Client: My target is an Rv3235 family protein from Dermatophilus congolensis: TTATRPTEPEILPPAENYVGRLAVTLFEVLRGRRPLSTLARFVSPKIHGSLDRRRHRAGSTMKIKPVRLRTVVGSTPKNGTYDAAVILEEEGIIHTMALRITQNRGRWIVTELYLD

The starting binder is an antibody Fv: VH: EVQLVESGGGLVQPGGSLRLSCAASGFYFSTYTMNWVRQAPGKGLEWVGEIKDELNEYTTHYAESVKGRFTISRDDSKNSLYLQMNSLKTEDTAVYYCARMQDGPTNGKYTYLYFDPWGQGTTVTVSS VL: DIVMTQTPLSLSVTPGQPASISCKSSQSLVDSNGNTLLNWVLQKPGQSPQRLIYEASNRASGVPDRFSGSGSGTDFTLKISRVEAEDVGVYYCMQQLGLKTFGQGTKLEIK

Backbone model:
Amino acid sequence: TTATRPTEPEILPPAENYVGRLAVTLFEVLRGRRPLSTLARFVSPKIHGSLDRRRHRAGSTMKIKPVRLRTVVGSTPKNGTYDAAVILEEEGIIHTMALRITQNRGRWIVTELYLD
Amino acid sequence: EVQLVESGGGLVQPGGSLRLSCAASGFYFSTYTMNWVRQAPGKGLEWVGEIKDELNEYTTHYAESVKGRFTISRDDSKNSLYLQMNSLKTEDTAVYYCARMQDGPTNGKYTYLYFDPWGQGTTVTVSS
Amino acid sequence: DIVMTQTPLSLSVTPGQPASISCKSSQSLVDSNGNTLLNWVLQKPGQSPQRLIYEASNRASGVPDRFSGSGSGTDFTLKISRVEAEDVGVYYCMQQLGLKTFGQGTKLEIK
């Protein structure tokens, strides 16, 4: 079997309670502070490719800067899908991220991502 | 039904070791930060430590009173949380609870909410 | 560590009367987003602890509206407008701005 998990309820944490953590880690990957591989199980192949193309790699010796999650505003367009606008702060500067997460096999998976 | 069940408590001598388990059911365990909280007989609650979820790379934090002696781990494939207790002292005598951390937005702001649920606890007695 | 101090440590109340519990922290519990990271937890006799109030003033799911929390910064209050027999237990405040710490607990009893 491809699924090795015991029988589980279909209840993941409410999307609005979880999406912010995904947004912070996406931001950290984009800034080159966190390896893309740490998100491989949390993004679709499309988003993985997009992150790989967009993320900082060369010349960015980014100091570790705290990124704080400020606000999550979103809605559920259909069962198992959540669309969110997420507000992040880095050194007093506000950044906005829009993303779609979709429930898939025991995880919330990022399937759409829109930056500033 | 969301449920947490602790086990592994018992009687142990000072300097000994014991491993506690917490079996989770009714929710996707790998997406939650988990905590251990203890309560000495007739005393209040004391936070022991936490282990973050898979997305946050299982980062752990400990209360100063147990740092270096206790190790929190988890096995998401088994929906299980563990507490390895080494170099036990009589002051470690307590009921040990596992608890799930909720987080999320409140009034448009993102924050940690509260522990829910808590397990029923398992008793550790450290005595000669 | 952030020290949490509760007063009183014990409280005996006639049914139907109000109760008030104070919690003070050794430093401000307001985070950089303006969230006040103070919770109240109830442990009824013979039971595991349970959620009660989060972010100083918000009732957790299933908590009756006779419970209210207030305060910010370092001074916090839990109030029960009309105490009922089922409210007996030990009330703890807990901060989660840093590593989590609890107050000593306030035991509520019915006269």
């Amino acid at each position: 079997t491809t699924a090795t998990r015991p029988t589980e309820p279909e209840i993941l944490p409410p999307a609005e309670n979880y999406v912010g953590r995904l947004a912070v880690t996406l931001f950290e990957v984009l800034r080159g502070r966190r390896p893309l591989s740490t998100l491989a199980r949390f993004v679709s192949p499309k988003i993985h490719g997009s992150l790989d193309r967009r993320r900082h790699r060369a010349g960015s010796t980014m100091k570790i800067k705290p990124v704080r999650l400020r606000t999550v505003v979103g809605s559920t367009p259909k069962n198992g899908t959540y669309d969110a606008a997420v507000i992040l702060e880095e050194e007093g500067i506000i950044h906005t991220m829009a993303l779609r997460i979709t429930q898939n096999r025991g995880r919330w998976i990022v399937t759409e991502l829109y930056l500033d | 039904e969301v449920q947490l069940v602790e086990s592994g408590g018992g009687l142990v001598q000072p300097g000994g070791s014991l491993r506690l388990s917490c079996a989770a059911s009714g929710f996707y365990f790998s997406t939650y930060t988990m905590n251990w909280v203890r309560q000495a007989p007739g005393k209040g609650l004391e936070w022991v430590g936490e282990i973050k979820d898979e997305l946050n790379e299982y980062t752990t934090h400990y209360a100063e009173s147990v740092k270096g002696r206790f190790t929190i781990s988890r096995d998401d494939s088994k929906n299980s949380l563990y507490l390895q207790m080494n170099s036990l002292k009589t002051e470690d005598t307590a009921v040990y609870y596992c608890a799930r951390m909720q987080d999320g937005p409140t009034n448009g702001k993102y924050t940690y909410l509260y522990f829910d649920p808590w397990g029923q606890g398992t008793t550790v007695t450290v005595s000669s | 560590d952030i020290v949490m101090t509760q007063t009183p440590l014990s409280l005996s109340v006639t049914p139907g009367q109000p109760a008030s519990i104070s919690c003070k922290s050794s430093q401000s519990l307001v985070d950089s987003n303006g969230n006040t990271l103070l919770n109240w937890v109830l442990q009824k006799p013979g039971q595991s602890p349970q959620r009660l109030i989060y972010e100083a003033s918000n009732r957790a799911s299933g908590v009756p509206d006779r419970f209210s929390g207030s305060g910010s910064g370092t001074d916090f209050t839990l109030k029960i407008s009309r105490v009922e027999a089922e409210d007996v237990g030990v009330y703890y405040c807990m901060q989660q701005l840093g590593l989590k710490t609890f107050g000593q607990g306030t035991k509520l009893e019915i006269k």

What is the site like?

Consultant: It spans a loop at Glu10 to Pro13, a helical hydrophobic patch around Tyr18 and Leu22, neighbouring Phe42, and many arginines, including Arg21, Arg34, Arg41, Arg68 and Arg107. All structures and binding changes here are computed, not measured. Binder residues carry VH or VL, and the rest are the target's. Numbering is sequential along each chain.

Client: The starting design is the current lead. Is VH p.Thr31Asp with VH p.Tyr32Val a gain or a loss for binding?

Consultant: A large predicted loss. Both original CDR-H1 residues rest against Pro13, and the variant has no reliable modelled placement. A charge and a smaller side chain may suit that nonpolar ring poorly, but their effects can't be separated.

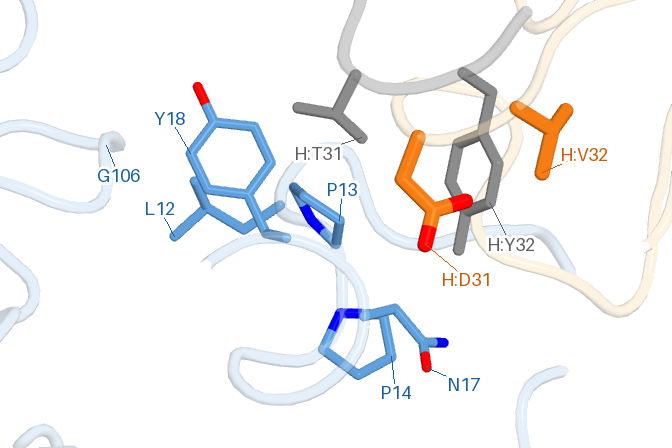
VH p.Thr31Asp and VH p.Tyr32Val near Pro13 and Tyr18, with old side chains gray, new ones orange and target residues blue. Throughout, dashed lines are the polar contacts of just the one model drawn; the description keeps to bonds found in a majority of the models.

Client: With VH p.Glu54Met, VH p.Asp103Trp and VH p.Pro105Glu, does the binder hold on as well as before?

Consultant: No, its predicted hold is far poorer. VH Glu54 forms salt bridges with Arg41 and Arg107, VH Asp103 pairs with Arg21, and VH Pro105 lies against Glu16 and Asn17. The variant's position is uncertain, but removing two paired carboxylates and adding one near Glu16 plausibly spoils the charge match.

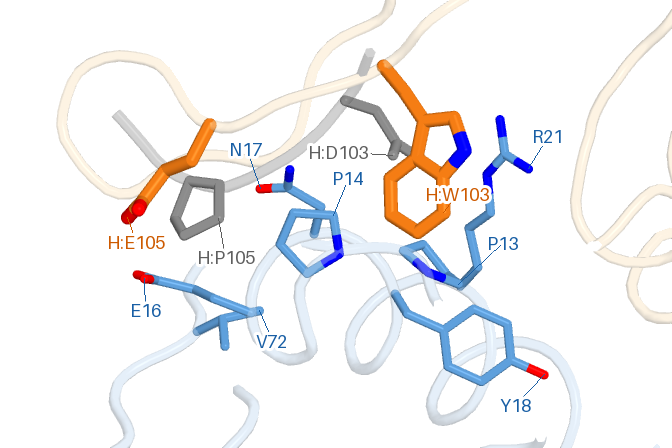
VH p.Asp103Trp and VH p.Pro105Glu near Glu16, Asn17 and Arg21.

Client: Do VH p.Glu57Asp, VH p.Pro105Leu and VH p.Tyr110Trp strengthen binding?

Consultant: No, computed binding gets much weaker. VH Glu57 touches Thr38, VH Pro105 meets Glu16 and Asn17, and VH Tyr110 contacts Leu69 and Val72 while hydrogen-bonding to the Asn17 backbone. Bulkier CDR-H3 residues may not fit, though no dependable structure shows this.

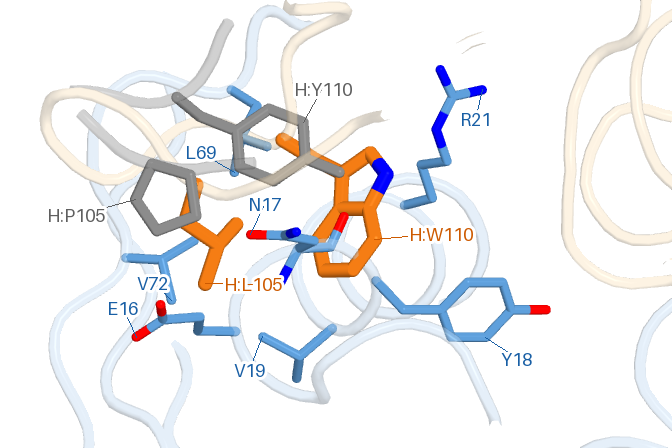
VH p.Tyr110Trp and VH p.Pro105Leu, overlaid on the earlier pose, near Asn17, Leu69 and Val72.

Client: Does VH p.Leu55Phe with VH p.Asp103His outperform the current lead?

Consultant: No, it is predicted to underperform badly, with no clear binding mode. VH Leu55 nestles among Tyr18, Arg21, Leu22, Thr25 and Phe42, where a rigid ring may be too large. Histidine also removes the negative charge that VH Asp103 offers Arg21.

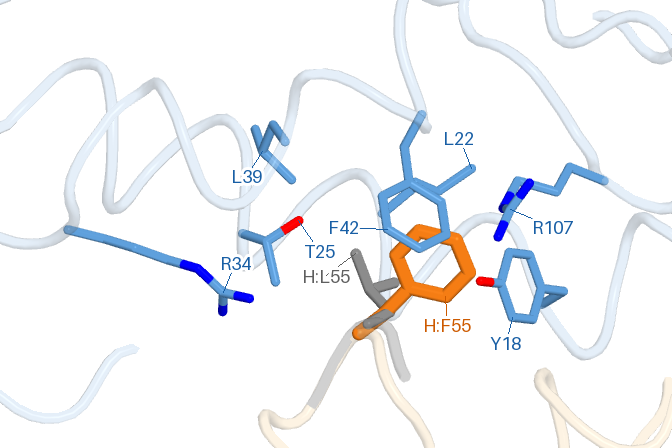
VH p.Leu55Phe, overlaid on the earlier pose, among Tyr18, Leu22, Thr25 and Phe42.

Client: Is VH p.Thr31Tyr with VH p.Asn56Asp a favourable change?

Consultant: Yes, the prediction is favourable, and this becomes the current lead. VH Tyr31 keeps threonine's Pro13 contact, reaches Tyr18 and hydrogen-bonds to the Gly106 backbone. Where VH Asn56 only grazes Arg21, aspartate forms salt bridges with Arg21 and Arg34. Either mutation could explain the gain. The binder also shifts: VH Asp103 loses its Arg21 bridge, VH Glu57 gains a hydrogen bond to Thr38, and VH Tyr110 meets Arg21.

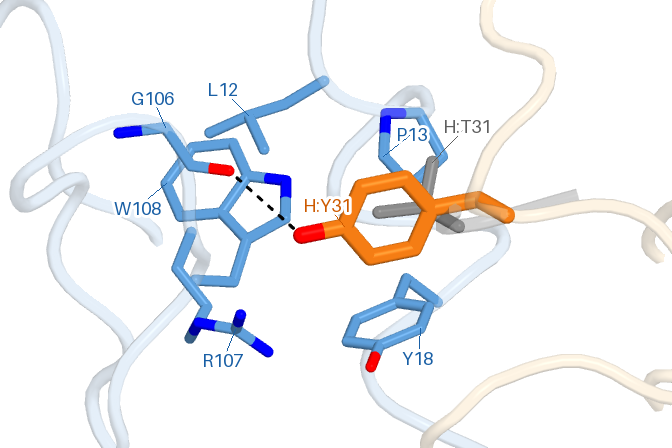
VH p.Thr31Tyr near Pro13, Tyr18 and Gly106.

Client: Do VH p.Glu57Ile, VH p.Tyr110Asn and VL p.Ser32Gly add up to a gain or a loss?

Consultant: A predicted gain, and all three carry forward. VH Ile57 gives up the Thr38 hydrogen bond but lies against both Thr38 and Arg34, whose nonpolar portions may suit it. VH Asn110 loses tyrosine's contacts with Asn17 and Arg21, and VL position 32 skims Arg68 either way. VH Asp56 also loses its Arg34 bridge, so the contacts don't readily explain the improvement.

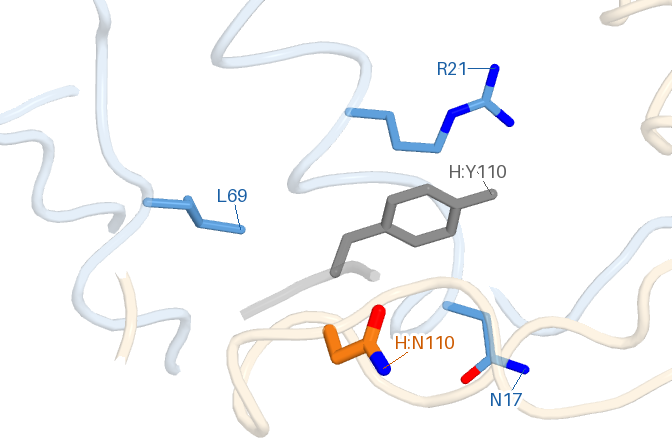
VH p.Tyr110Asn near Asn17, Arg21 and Leu69.

Client: Is the hold as good after VH p.Asp56Trp and VL p.Asn33Gln?

Consultant: No, it is expected to be far weaker. VH Asp56 pairs with Arg21, while VL Asn33 only brushes Arg68 and Leu69. Trading a salt bridge for a bulky neutral ring is the likelier cause, though the variant can't be placed with confidence.

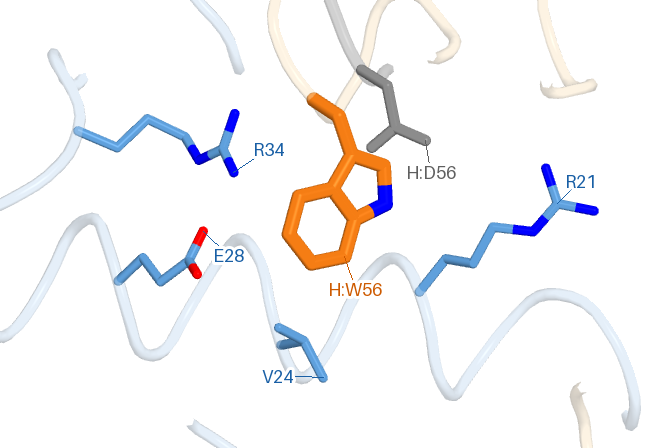
VH p.Asp56Trp near Arg21, Val24 and Arg34.

Client: Does a step combining VH p.Thr33Ser and VH p.Thr106Glu tighten binding?

Consultant: No, predicted binding weakens sharply. VH position 33 makes no lasting contact with either side chain. VH Thr106, in CDR-H3, hydrogen-bonds to the Glu16 backbone and fits against Asn17, Gly20 and Leu69, whereas glutamate merely grazes Asn17. A long, charged side chain probably can't sit so close to this helix.

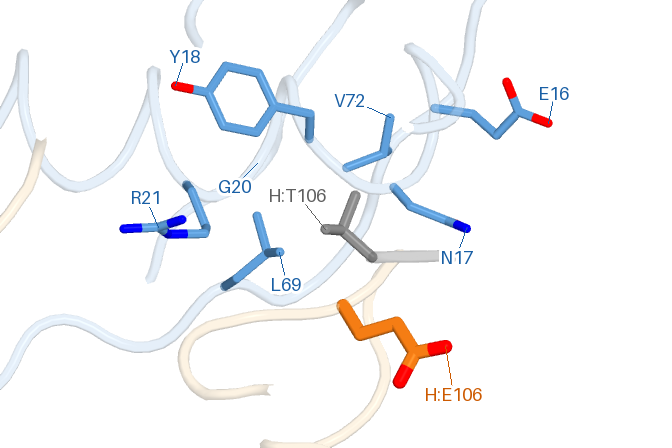
VH p.Thr106Glu near Glu16, Asn17, Gly20 and Leu69.

Client: Do VH p.Tyr31Thr, VH p.Pro105Ser and VH p.Thr106Lys beat the current lead?

Consultant: No, they fall short in the prediction, and the binder shifts. VH Tyr31 in the current lead contacts Leu12, Pro13 and Tyr18 and hydrogen-bonds to the Trp108 backbone; threonine keeps only Pro13. VH Lys106 loses the Glu16 bonds and finds no stable partner. VH Ser105 meets Asn17 more closely than proline does, apparently without compensating.

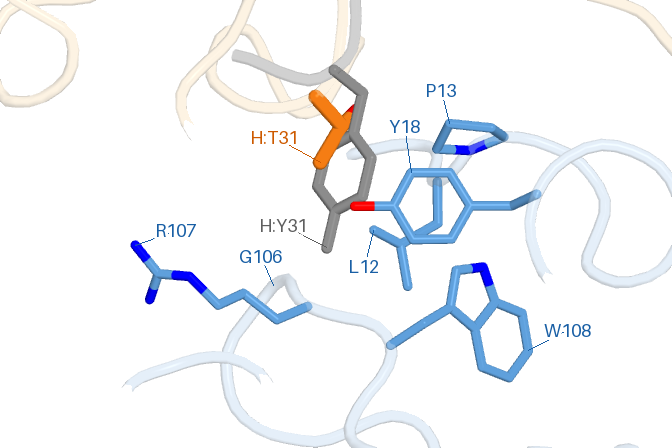
VH p.Tyr31Thr near Leu12, Pro13, Tyr18 and Trp108.

Client: Are VH p.Tyr28Gln and VH p.Glu54Thr favourable?

Consultant: No, strongly unfavourable as modelled, with no trustworthy pose. VH Tyr28 lies along Glu10, Ile11, Leu12 and Gly106. VH Glu54 touches Phe42 and bridges Arg41 and Arg107, a charge pairing that short, neutral threonine cannot supply. Either mutation may contribute.

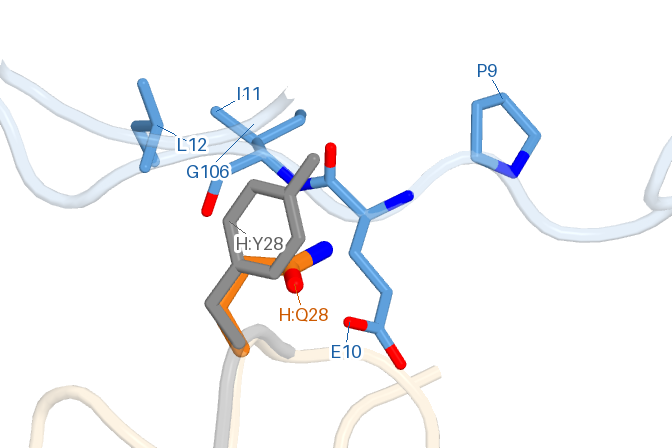
VH p.Tyr28Gln, overlaid on the earlier pose, near Glu10, Ile11 and Leu12.

Client: VH p.Tyr32Asn with VH p.Gly104Glu: gain or loss?

Consultant: A heavy computed loss. VH Tyr32 now only skims Pro13, as VH Gly104 does Asn17, and the variant's placement is unresolved, so contacts explain little. Glycine may allow a loop shape that other residues disfavour.

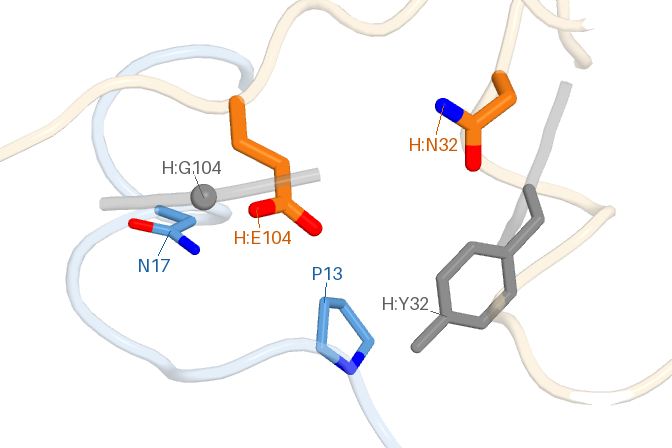
VH p.Gly104Glu and VH p.Tyr32Asn near Pro13 and Asn17.

Client: Does the binder keep its hold with VH p.Asp53Pro and VH p.Ile57Val?

Consultant: No, it is predicted to hold far less well, and no convincing complex emerges. VH Asp53 forms a salt bridge with Arg21; proline removes the charge and may distort CDR-H2. Valine also offers less surface where VH Ile57 meets Arg34 and Thr38.

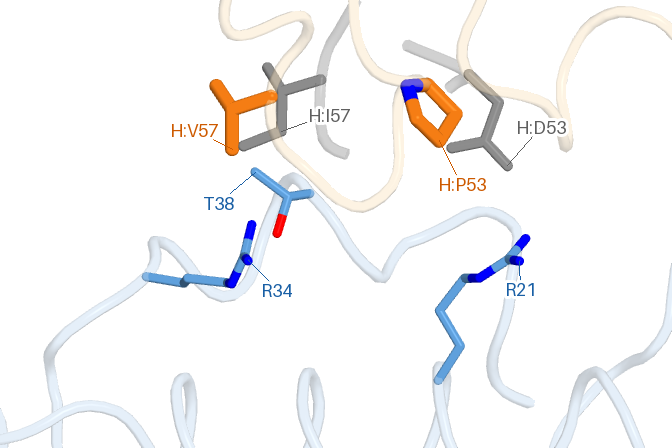
VH p.Ile57Val and VH p.Asp53Pro near Arg21, Arg34 and Thr38.

Client: Do VH p.Gly26Pro and VH p.Leu55Tyr strengthen the interaction?

Consultant: No, modelled binding is much weaker, with the geometry left uncertain. VH Gly26 has no regular target contact, though proline could strain its loop. VH Leu55 occupies the patch formed by Tyr18, Leu22 and Phe42, and tyrosine, like phenylalanine, may overfill it.

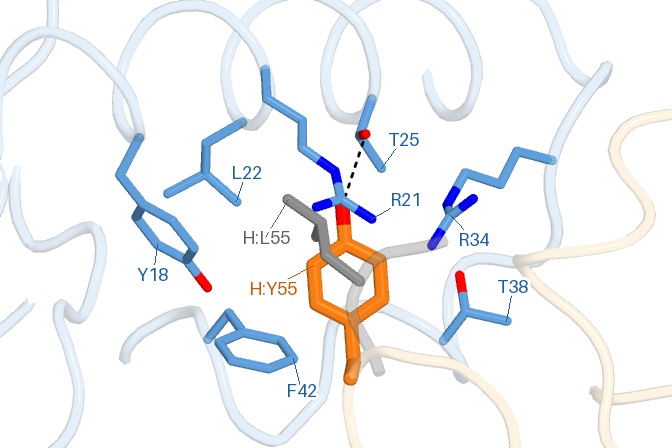
VH p.Leu55Tyr among Tyr18, Leu22, Thr25 and Phe42.

Client: Does VH p.Tyr28Asn with VL p.Gly32Ser do better than the current lead?

Consultant: Yes, it is predicted to bind better and takes over as the current lead. VH Asn28 keeps the Glu10 and Leu12 contacts, hydrogen-bonds to the Gly106 backbone and restores the starting design's main-chain bond with Ile11. A compact amide may suit this backbone better than a ring. The VL reversion leaves the faint Arg68 contact unchanged, and VH Ile57 loses touch with Thr38.

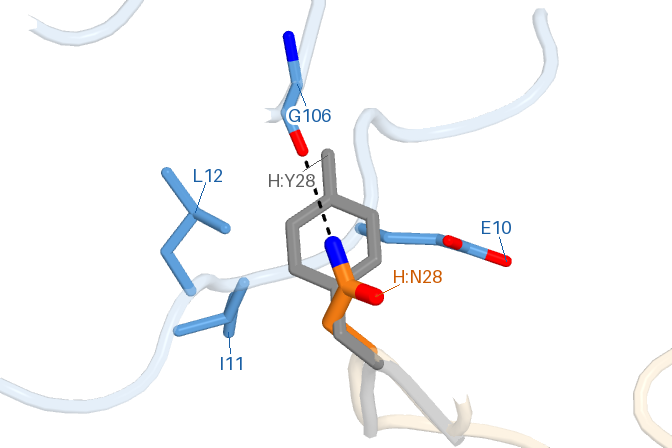
VH p.Tyr28Asn near Glu10, Ile11, Leu12 and Gly106.

Client: Is a step with VH p.Gly104Leu and VH p.Asn107Asp favourable?

Consultant: No, the prediction is very unfavourable. Where glycine brushes Asn17, VH Leu104 reaches Pro13 and Tyr18. VH Asp107 extends a slight Arg70 contact to Thr71 and Val72, and VL Asn33 settles against Arg68. But VH Asp103 loses its backbone hydrogen bond to Asn17, and VH Thr106 its bonds to Glu16. Those CDR-H3 bonds seem to matter more than the added packing.

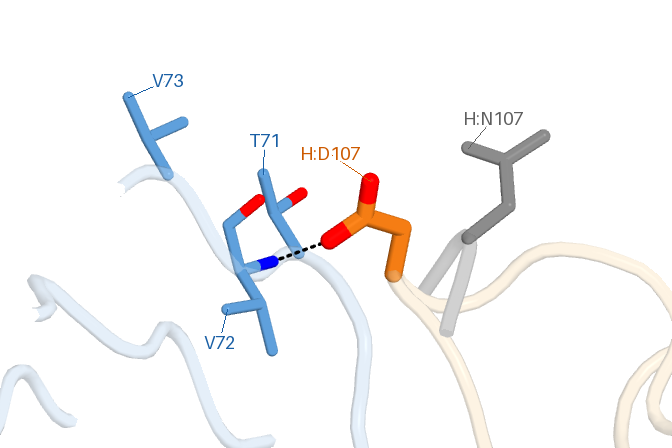
VH p.Asn107Asp near Thr71, Val72 and Val73.

Client: Does binding gain or lose from VH p.Glu54Ile, VH p.Gly104Arg and VH p.Thr106Ala?

Consultant: It loses greatly in the prediction, without a credible pose. Isoleucine cannot form salt bridges with Arg41 and Arg107, alanine lacks the hydroxyl that bonds to the Glu16 backbone, and arginine adds bulk beside Asn17 and positive charge to an arginine-rich site. Any of these could be responsible.

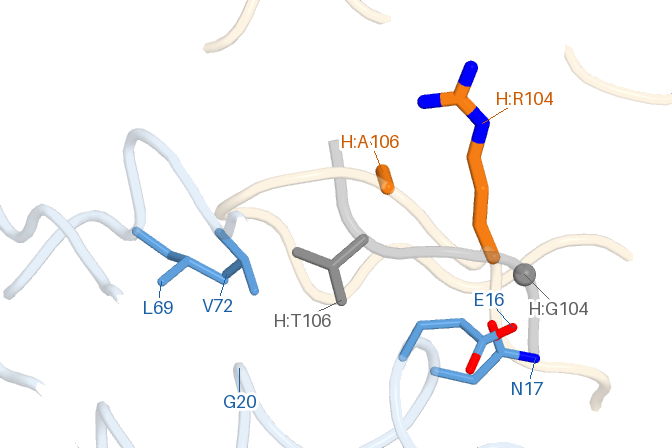
VH p.Thr106Ala and VH p.Gly104Arg, overlaid on the earlier pose, near Glu16, Asn17 and Gly20.

Client: With VH p.Asp53Ile and VH p.Pro105Ser, does it hold on equally well?

Consultant: No, the expected hold is far worse, and its arrangement is unclear. VH Pro105 only grazes Glu16 and Asn17, so losing the bridge from VH Asp53 to Arg21 is the more plausible cause.

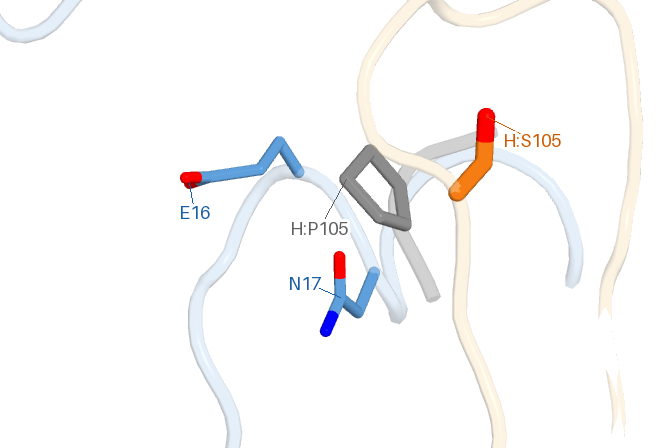
VH p.Pro105Ser, overlaid on the earlier pose, near Glu16 and Asn17.

Client: Which design is best overall?

Consultant: The one carrying VH p.Tyr28Asn, p.Thr31Tyr, p.Asn56Asp, p.Glu57Ile and p.Tyr110Asn, with VL back at its starting sequence. Its predicted binding is far better than the starting design's, and its interface is confidently modelled: VH: EVQLVESGGGLVQPGGSLRLSCAASGFNFSYYTMNWVRQAPGKGLEWVGEIKDELDIYTTHYAESVKGRFTISRDDSKNSLYLQMNSLKTEDTAVYYCARMQDGPTNGKNTYLYFDPWGQGTTVTVSS VL: DIVMTQTPLSLSVTPGQPASISCKSSQSLVDSNGNTLLNWVLQKPGQSPQRLIYEASNRASGVPDRFSGSGSGTDFTLKISRVEAEDVGVYYCMQQLGLKTFGQGTKLEIK

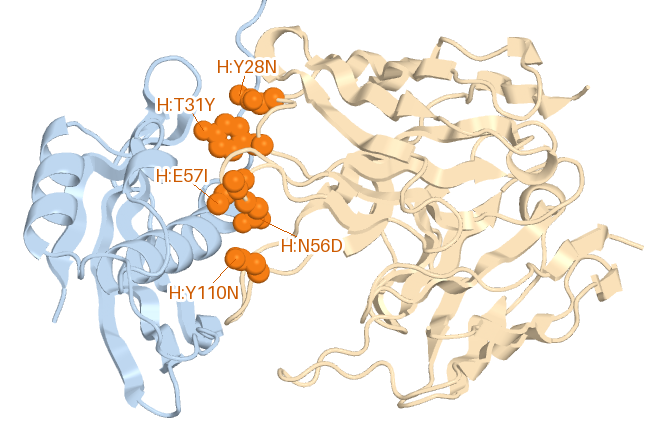
The whole final complex, with the target pale blue, the binder pale orange and side chains that differ from the start as orange spheres.

Client: What does this target want from a binder?

Consultant: The predictions favour an aliphatic anchor flanked by acids in CDR-H2: VH Leu55 in the hydrophobic patch, VH Asp53 and VH Asp56 facing Arg21, VH Glu54 pairing with Arg41 and Arg107, and VH Ile57 against Arg34. In CDR-H1, they favour a small amide at VH position 28 and tyrosine at VH position 31, both bonding to target backbone. CDR-H3 holds Glu16 and Asn17 through VH Thr106 and the VH Asp103 backbone, while VL Asn33 adds a hydrogen bond to Arg68.

They disfavour removing those acids, putting aromatic rings at VH position 55, and replacing VH Gly104 or VH Thr106. Because every step combines mutations, each single-position preference remains an inference.